Researcher: The target is a transcriptional regulator of the ArsR family, with this sequence: METNGEGALGLLGDPSRRAIFELLARHPCSVQELTDLLPISRPAVSQHLKVLKDGGLVVSRAEGTRRIYQLRPDGVTALRTWLDGVWQDALTGFQKQAEASTPGLEPDPNDHLNDEPEER

The starting binder is a nanobody: EVKLVESGGGLVQPGGSLRLSCAASGFTVQKSLVGWYRQTPGKQRDLVADIWTRGMPQYGDSVKGRFTISRDNTKNTVYLQMNSLKPEDTAVYYCARISVEGIILKDYWGQGTQVTVSS

Folding the sequences together gives this model.
Amino acid sequence: METNGEGALGLLGDPSRRAIFELLARHPCSVQELTDLLPISRPAVSQHLKVLKDGGLVVSRAEGTRRIYQLRPDGVTALRTWLDGVWQDALTGFQKQAEASTPGLEPDPNDHLNDEPEER
Amino acid sequence: EVKLVESGGGLVQPGGSLRLSCAASGFTVQKSLVGWYRQTPGKQRDLVADIWTRGMPQYGDSVKGRFTISRDNTKNTVYLQMNSLKPEDTAVYYCARISVEGIILKDYWGQGTQVTVSS
């Protein structure tokens, strides 16, 4: 099983599945309610929900005679955590690029064996 | 052009009732996801209630049992009946339509109506 955050992002690559995910972020929904709003068939909606459920992004429950799907908080949190990590790495990279392009303090002496800038 | 016009807000004492109206044009409320949201200063808009294409409503936890969303397809209008109002219900109430255009979600908002619950 892939990591929850990175695997979750891959599941949202499909545009129709992403639209379903976004609708469920607004409200818990039945298959029929999603089908009413989307330009895809009910079997396609059901299959996307199965993929999202198997991938840990949604759960379902019975409410009376209807099955209601909603986002799974742990799955959403994992995706957010993964994105936060990517952003943190990017911030560190921006600092290194800014430091490399601004003359200033001497490089760490331990870099003498590779005394070339490493950027890109 | 999609347009949403809210009305029915005002000042009411705790325990009172109000009925908000959202008159829609440029789309059919029967075939849409339409909802009511509310916002207090400094906070994000919170879902109050929405009504799906099949008329199955959903409610925010803090209003469940007190508020009822409904629609009148002949007037192309969505209503929010608010009963047993509490000071915590004080907010600007917005009507919103969530549309799927192709596979892209778009939000359309009204201008909002103030509801104030105070003794």
């Amino acid at each position: 099983m892939e990591t929850n955050g990175e695997g979750a992002l891959g599941l949202l690559g499909d545009p129709s599945r992403r639209a379903i995910f976004e609708l469920l972020a607004r409200h818990p929904c039945s298959v029929q309610e999603l089908t009413d709003l989307l330009p895809i068939s009910r079997p396609a909606v059901s299959q996307h929900l199965k993929v999202l459920k198997d991938g840990g992004l949604v759960v379902s429950r019975a409410e009376g005679t209807r099955r209601i799907y909603q986002l799974r908080p742990d799955g959403v949190t994992a995706l957010r955590t993964w994105l936060d990590g990517v952003w943190q790495d990017a911030l560190t990279g921006f600092q290194k690029q800014a430091e490399a392009s601004t003359p200033g303090l001497e490089p760490d002496p331990n870099d003498h064996l590779n005394d070339e800038p490493e950027e890109r | 052009e999609v347009k949403l016009v809210e009305s029915g807000g005002g000042l009411v004492q705790p325990g009172g009732s109000l009925r908000l109206s959202c008159a829609a044009s440029g789309f059919t409320v029967q075939k849409s996801l339409v909802g009511w949201y509310r916002q207090t200063p400094g906070k994000q808009r919170d879902l109050v209630a929405d009504i799906w294409t099949r008329g199955m409503p959903q409610y925010g936890d803090s209003v469940k049992g007190r508020f009822t969303i409904s629609r009148d397809n002949t007037k192309n209008t969505v209503y929010l009946q608010m009963n047993s109002l509490k000071p915590e219900d004080t907010a600007v109430y917005y009507c919103a339509r969530i549309s799927v255009e192709g596979i892209i979600l778009k939000d359309y908002w009204g201008q909002g109506t103030q509801v104030t619950v105070s003794s």

How does it sit on the target?

Modeller: Every structure and outcome here is computed, with a model judging the interface, and nothing is measured. Numbering runs sequentially along each chain, without an antibody scheme.

Two binder loops make most of the contacts. In CDR2, D50, W52 and Q58 gather around the target's H27, T53 and R54 meet its helix at D36, and M56 lies against its E33 and R66. In CDR3, I98, V100, I103 and L105 cover a largely nonpolar patch that includes the target's P15, A19, L23 and L38, while D107 forms a salt bridge with the target's R26. This design is our reference until a candidate scores above it.

Researcher: The first mutation in the binder is W52K. The tryptophan rests against the target's H27, C29, E33 and L37. How does lysine compare?

Modeller: It scores below the reference. No reliable pose emerges, so its contacts are unknown. A long, charged side chain may be a poor match for this partly nonpolar spot, even with the target's E33 nearby.

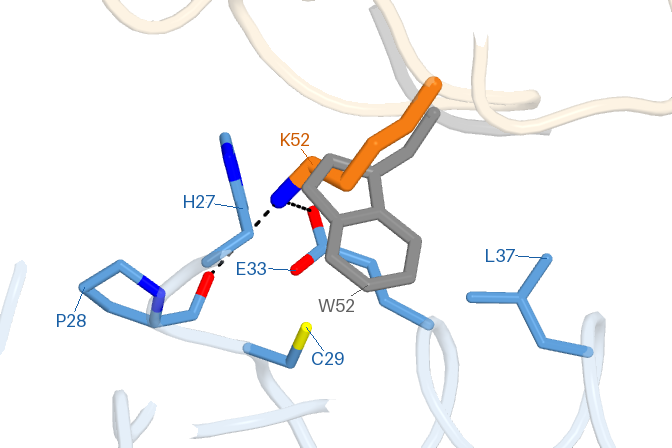
W52K, with the old side chain in gray, the new one in orange, and target residues H27, P28, C29, E33 and L37 in blue. Here and below, any dashes link polar atoms that lie close in one sampled model; the text counts only contacts that most of the models share.

Researcher: What about L105D? That leucine lies along the target's A19, E22 and L23.

Modeller: This candidate scores far below the reference and cannot be placed with confidence. Aspartate probably gives up nonpolar contact with the helix while bringing a negative charge close to E22.

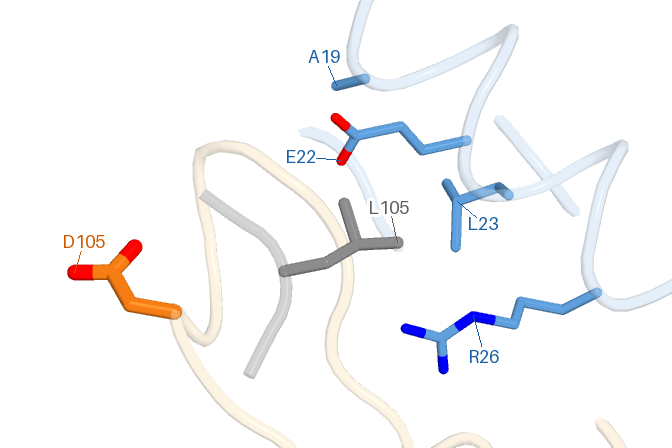
L105D laid onto the reference pose, beside target residues A19, E22, L23 and R26.

Researcher: D50 touches the target's H27 and hydrogen-bonds to it. What does D50P do?

Modeller: It scores below the reference, with an uncertain pose. Proline's side chain cannot make that hydrogen bond, and its ring restricts the backbone. Either could contribute.

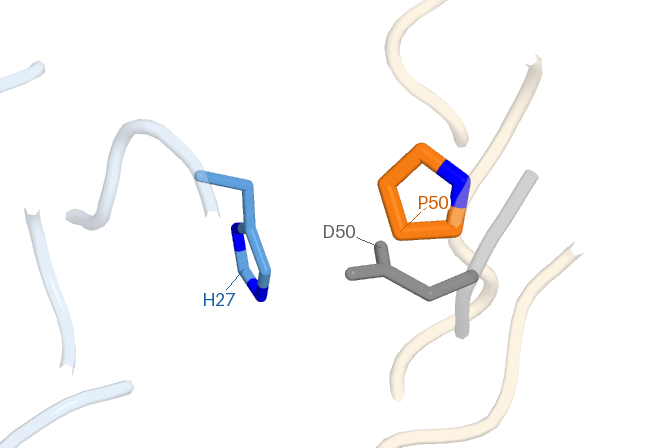
D50P next to the target's H27.

Researcher: And D50R, putting arginine by the same histidine?

Modeller: That falls far below the reference. The model settles on no arrangement, but I infer that a long, positive side chain is a poor substitute for a short hydrogen-bond acceptor.

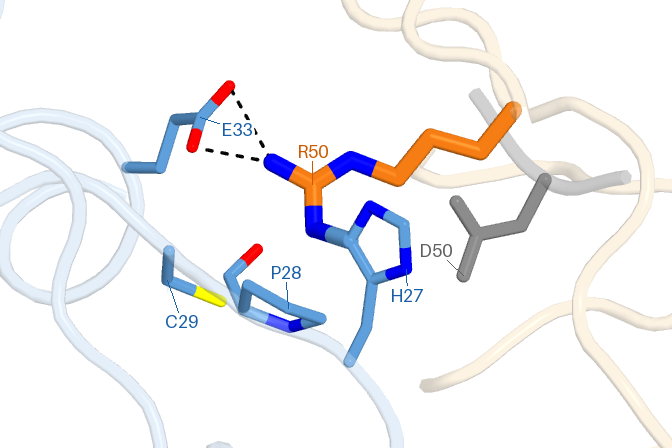
D50R with target residues H27, P28, C29 and E33.

Researcher: D50H swaps the aspartate facing the target's H27 for another histidine. Where does it land?

Modeller: Below the reference, without dependable contacts. Histidine can form hydrogen bonds, but its ring may not reproduce the geometry or charge of the carboxylate.

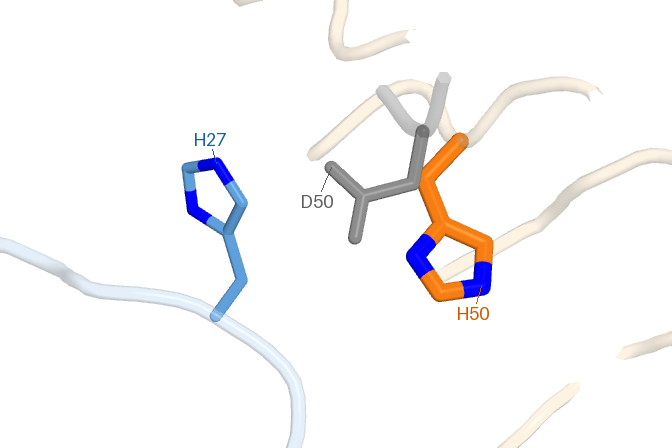
D50H alongside the target's H27.

Researcher: In CDR3, V100 nestles against the target's L23 and L38. How does V100K fare?

Modeller: Lysine scores far below the reference. Its placement is unresolved, though burying a charge between two leucines would be expected to cost much more than burying valine.

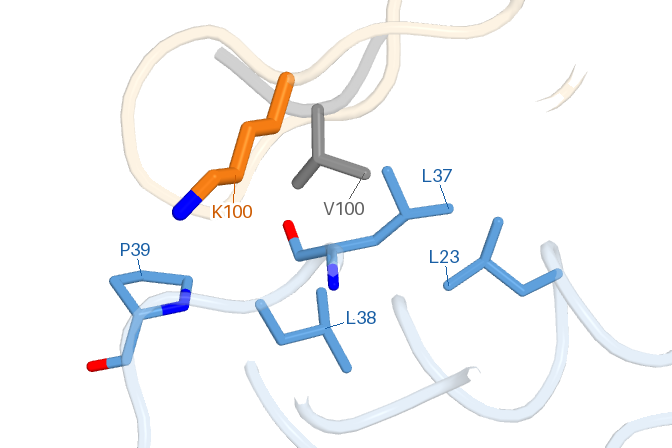
V100K among target residues L23, L37, L38 and P39.

Researcher: L33T changes a CDR1 residue that only grazes the target's L37. What happens?

Modeller: It scores far below the reference and yields no trustworthy pose. So faint a contact doesn't explain the drop. Perhaps the leucine helps support the binding loops.

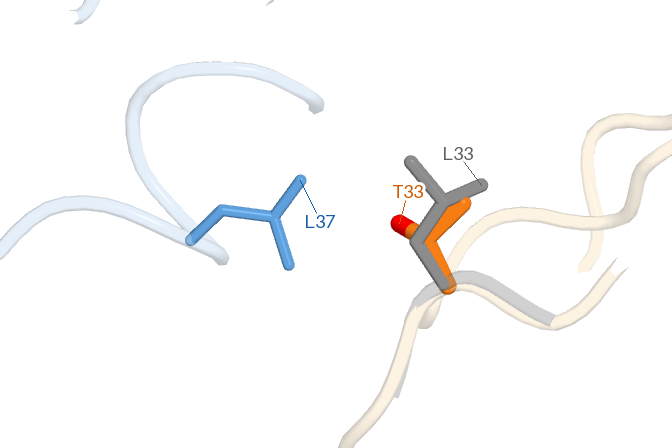
L33T laid onto the reference pose, near the target's L37.

Researcher: I98 leans on the target's R26. What comes of I98W?

Modeller: The candidate comes in below the reference. I can't say where the ring goes, but tryptophan may be too bulky for the space isoleucine occupies.

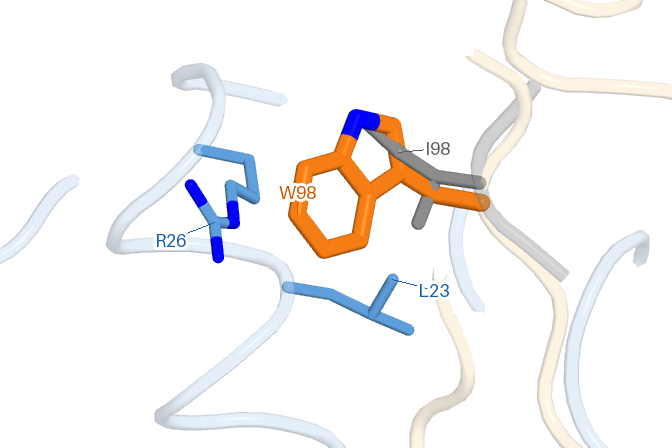
I98W with target residues L23 and R26.

Researcher: R54 touches the target's Q32 and forms a salt bridge with its D36. What about R54P?

Modeller: It scores about level with the reference, which stays unchanged. Proline only brushes the target's E33 and R66. The salt bridge goes, the binder's T53 loses its hydrogen bond and packing with D36, and its W52 leaves the target's H27. The contacts don't explain why those losses cost so little, though the result suggests the salt bridge is dispensable here.

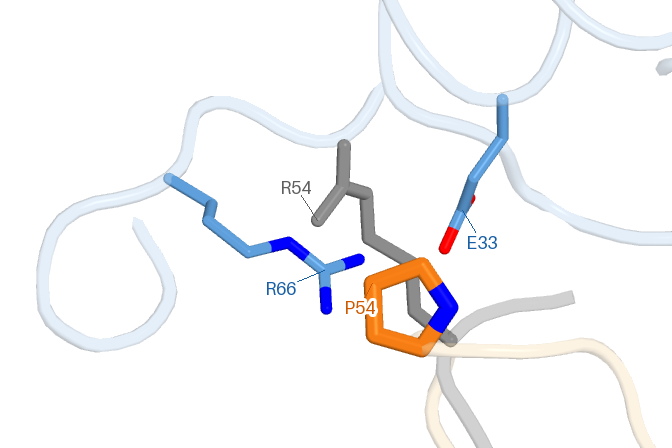
R54P with the old binder laid onto the new pose, near target residues E33 and R66.

Researcher: Back at the aspartate that bonds to the target's H27, how does D50Q do?

Modeller: Glutamine scores below the reference, and its pose is doubtful. It can accept a hydrogen bond, but it is longer and neutral, so reach or charge may matter.

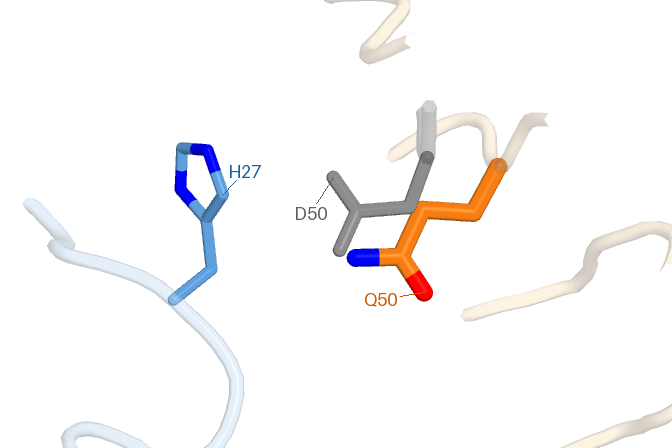
D50Q beside the target's H27.

Researcher: I98E puts an acid where isoleucine meets the target's R26. What is the result?

Modeller: It scores far below the reference, with no reliable structure to show a salt bridge. The binder's D107 already pairs with R26 in the reference, and another acid may simply bury a charge where a nonpolar group fits better.

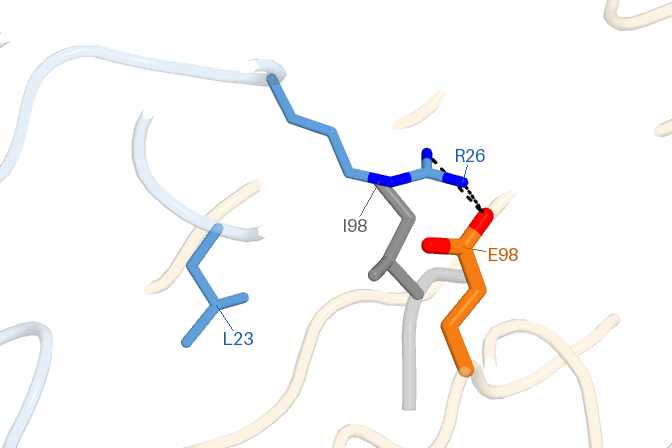
I98E near target residues L23 and R26.

Researcher: And I98Q, replacing that same contact with a neutral amide?

Modeller: It lands below the reference, again with unresolved contacts. The drop is smaller than with glutamate, which suggests that polarity is unwelcome here and negative charge more so.

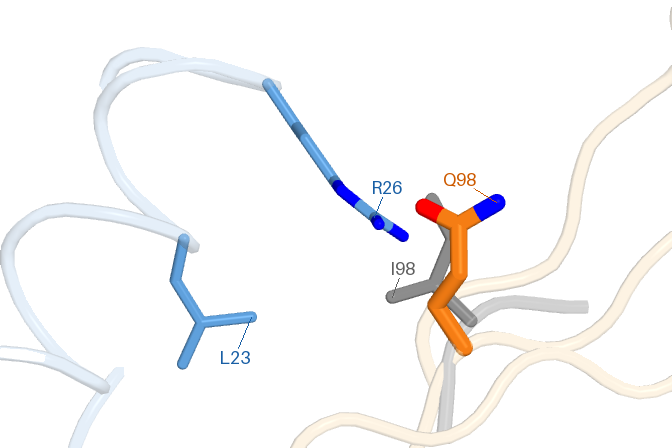
I98Q alongside target residues L23 and R26.

Researcher: What does D50Y give, with tyrosine replacing the partner of the target's H27?

Modeller: A candidate far below the reference, with no clear pose. The large ring may crowd the site. Every replacement tried here scores below aspartate, pointing to a preference for a short, acidic side chain.

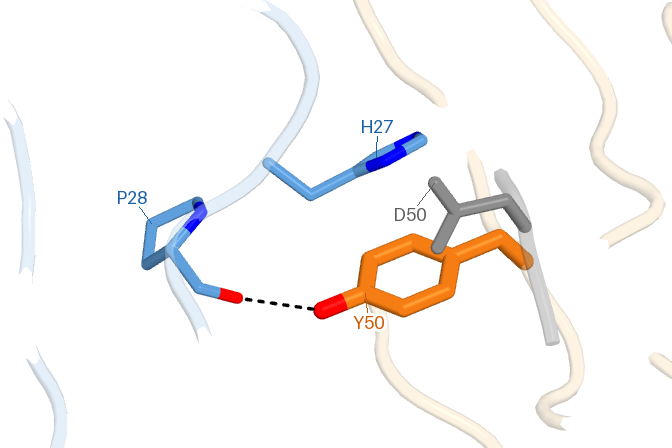
D50Y with target residues H27 and P28.

Researcher: How about L105Y, at the leucine covering the target's A19, E22 and L23?

Modeller: Tyrosine scores far below the reference. Its contacts can't be read with confidence, but a large, rigid ring may not fit against this helix.

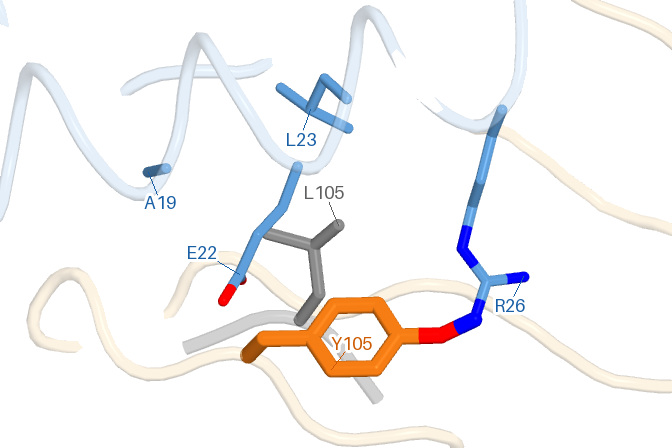
L105Y beside target residues A19, E22, L23 and R26.

Researcher: I103 touches the target's P15. What does I103L change?

Modeller: It scores far above the reference and becomes the new one. Leucine keeps P15 and also reaches the target's S16 and P39. Elsewhere, the backbone of the binder's G55 gains a hydrogen bond to the target's E33. Leucine is the same size as isoleucine but branches farther from the backbone, which probably lets it span the gap between the target's helix and the loop carrying P39.

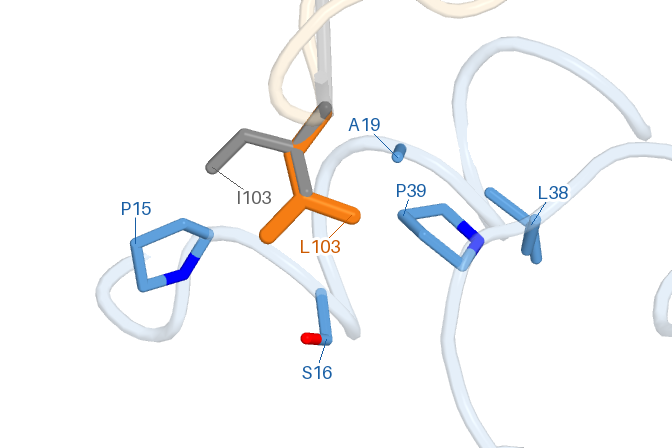
I103L among target residues P15, S16, A19, L38 and P39.

Researcher: With I103L in place, W52 contacts the target's L23, H27, C29, E33 and L37. How does W52T compare?

Modeller: It scores above the reference and is carried forward with I103L. Threonine touches H27 and E33 and hydrogen-bonds to E33, while the binder's G55 loses its bond to that glutamate. Other binder residues gain contacts: L33 with the target's H27, T53 with its L37, and M56 with its I68. A small, neutral, polar residue seems to let its neighbours settle closer, which the long, charged lysine may not have allowed.

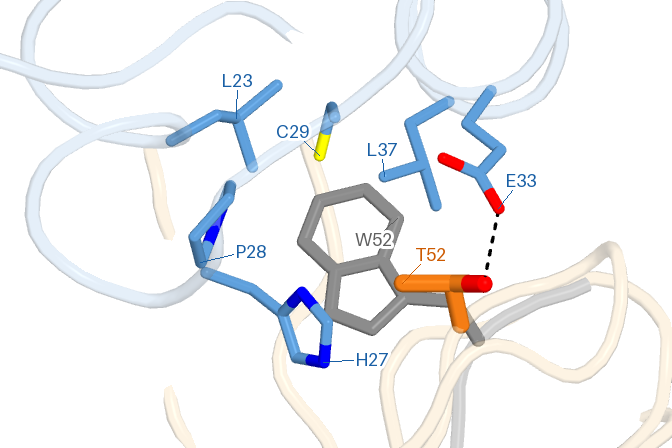
W52T with target residues L23, H27, P28, C29, E33 and L37.

Researcher: In this reference, R54 lies against the target's Q32 and E33 and pairs with its D36. What about R54Y?

Modeller: That scores below the reference, so arginine stays. Tyrosine contacts the target's Q32, E33 and R66 but makes no salt bridge. Proline also lost that bridge and held level, so the loss alone is an incomplete explanation. The ring may fit poorly, or the bridge may matter more in this background.

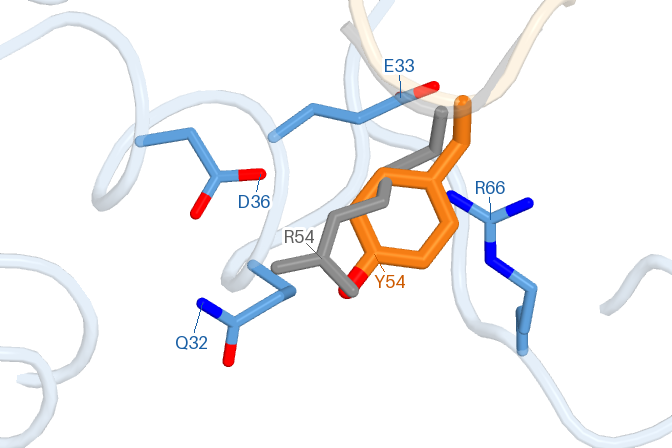
R54Y near target residues Q32, E33, D36 and R66.

Researcher: L105 now touches the target's A19, E22, L23 and R26. How does L105V fare?

Modeller: It scores about the same as the reference, which keeps its leucine. Valine retains only E22 and L23. Given the aspartate and tyrosine results, a modest aliphatic side chain covering those residues appears sufficient.

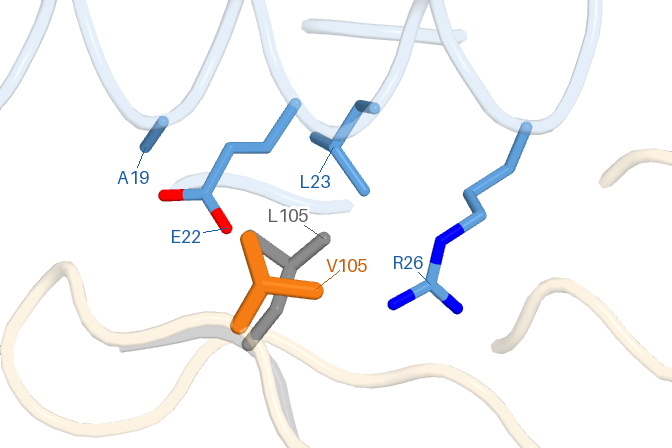
L105V alongside target residues A19, E22, L23 and R26.

Researcher: Which design ranks highest overall?

Modeller: I103L+W52T, which scores far above the start and has a confidently predicted interface. Its sequence is: EVKLVESGGGLVQPGGSLRLSCAASGFTVQKSLVGWYRQTPGKQRDLVADITTRGMPQYGDSVKGRFTISRDNTKNTVYLQMNSLKPEDTAVYYCARISVEGLILKDYWGQGTQVTVSS

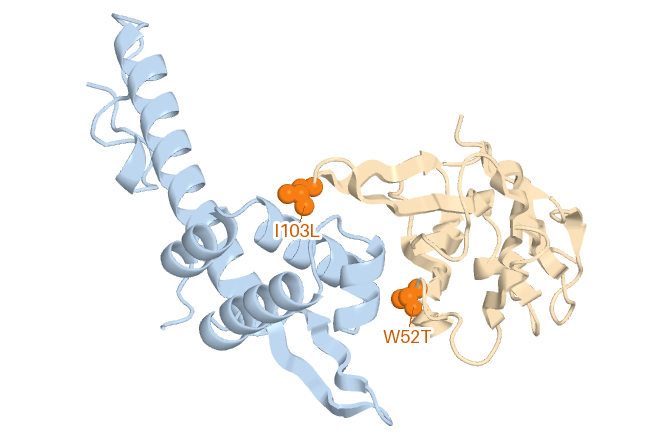
The whole final complex, with the target in pale blue, the binder in pale orange, and the side chains changed by I103L+W52T as orange spheres.

Researcher: What does this target want from a binder?

Modeller: In CDR3, the predictions favor aliphatic side chains of the right shape: leucine at 103 to reach the target's P15, S16 and P39, valine at 100 against its L23 and L38, and leucine or valine at 105 over its E22 and L23. Isoleucine remains the preferred residue at 98, although it is not among the final contacts.

Around the target's H27 and E33, they favor short hydrogen-bonding side chains, aspartate at binder position 50 and threonine at 52, with leucine at 33 alongside. The binder's M56 and Q58 also meet H27, its T53 and R54 engage the target's D36, and its D107 pairs with the target's R26. Of those five, only 54 is varied, and it tolerates proline in the starting design.

The predictions argue against lysine at 52 or 100, acids at 98 or 105, polar replacements at 33 or 98, large rings at 54, 98 or 105, and every tested substitute for D50.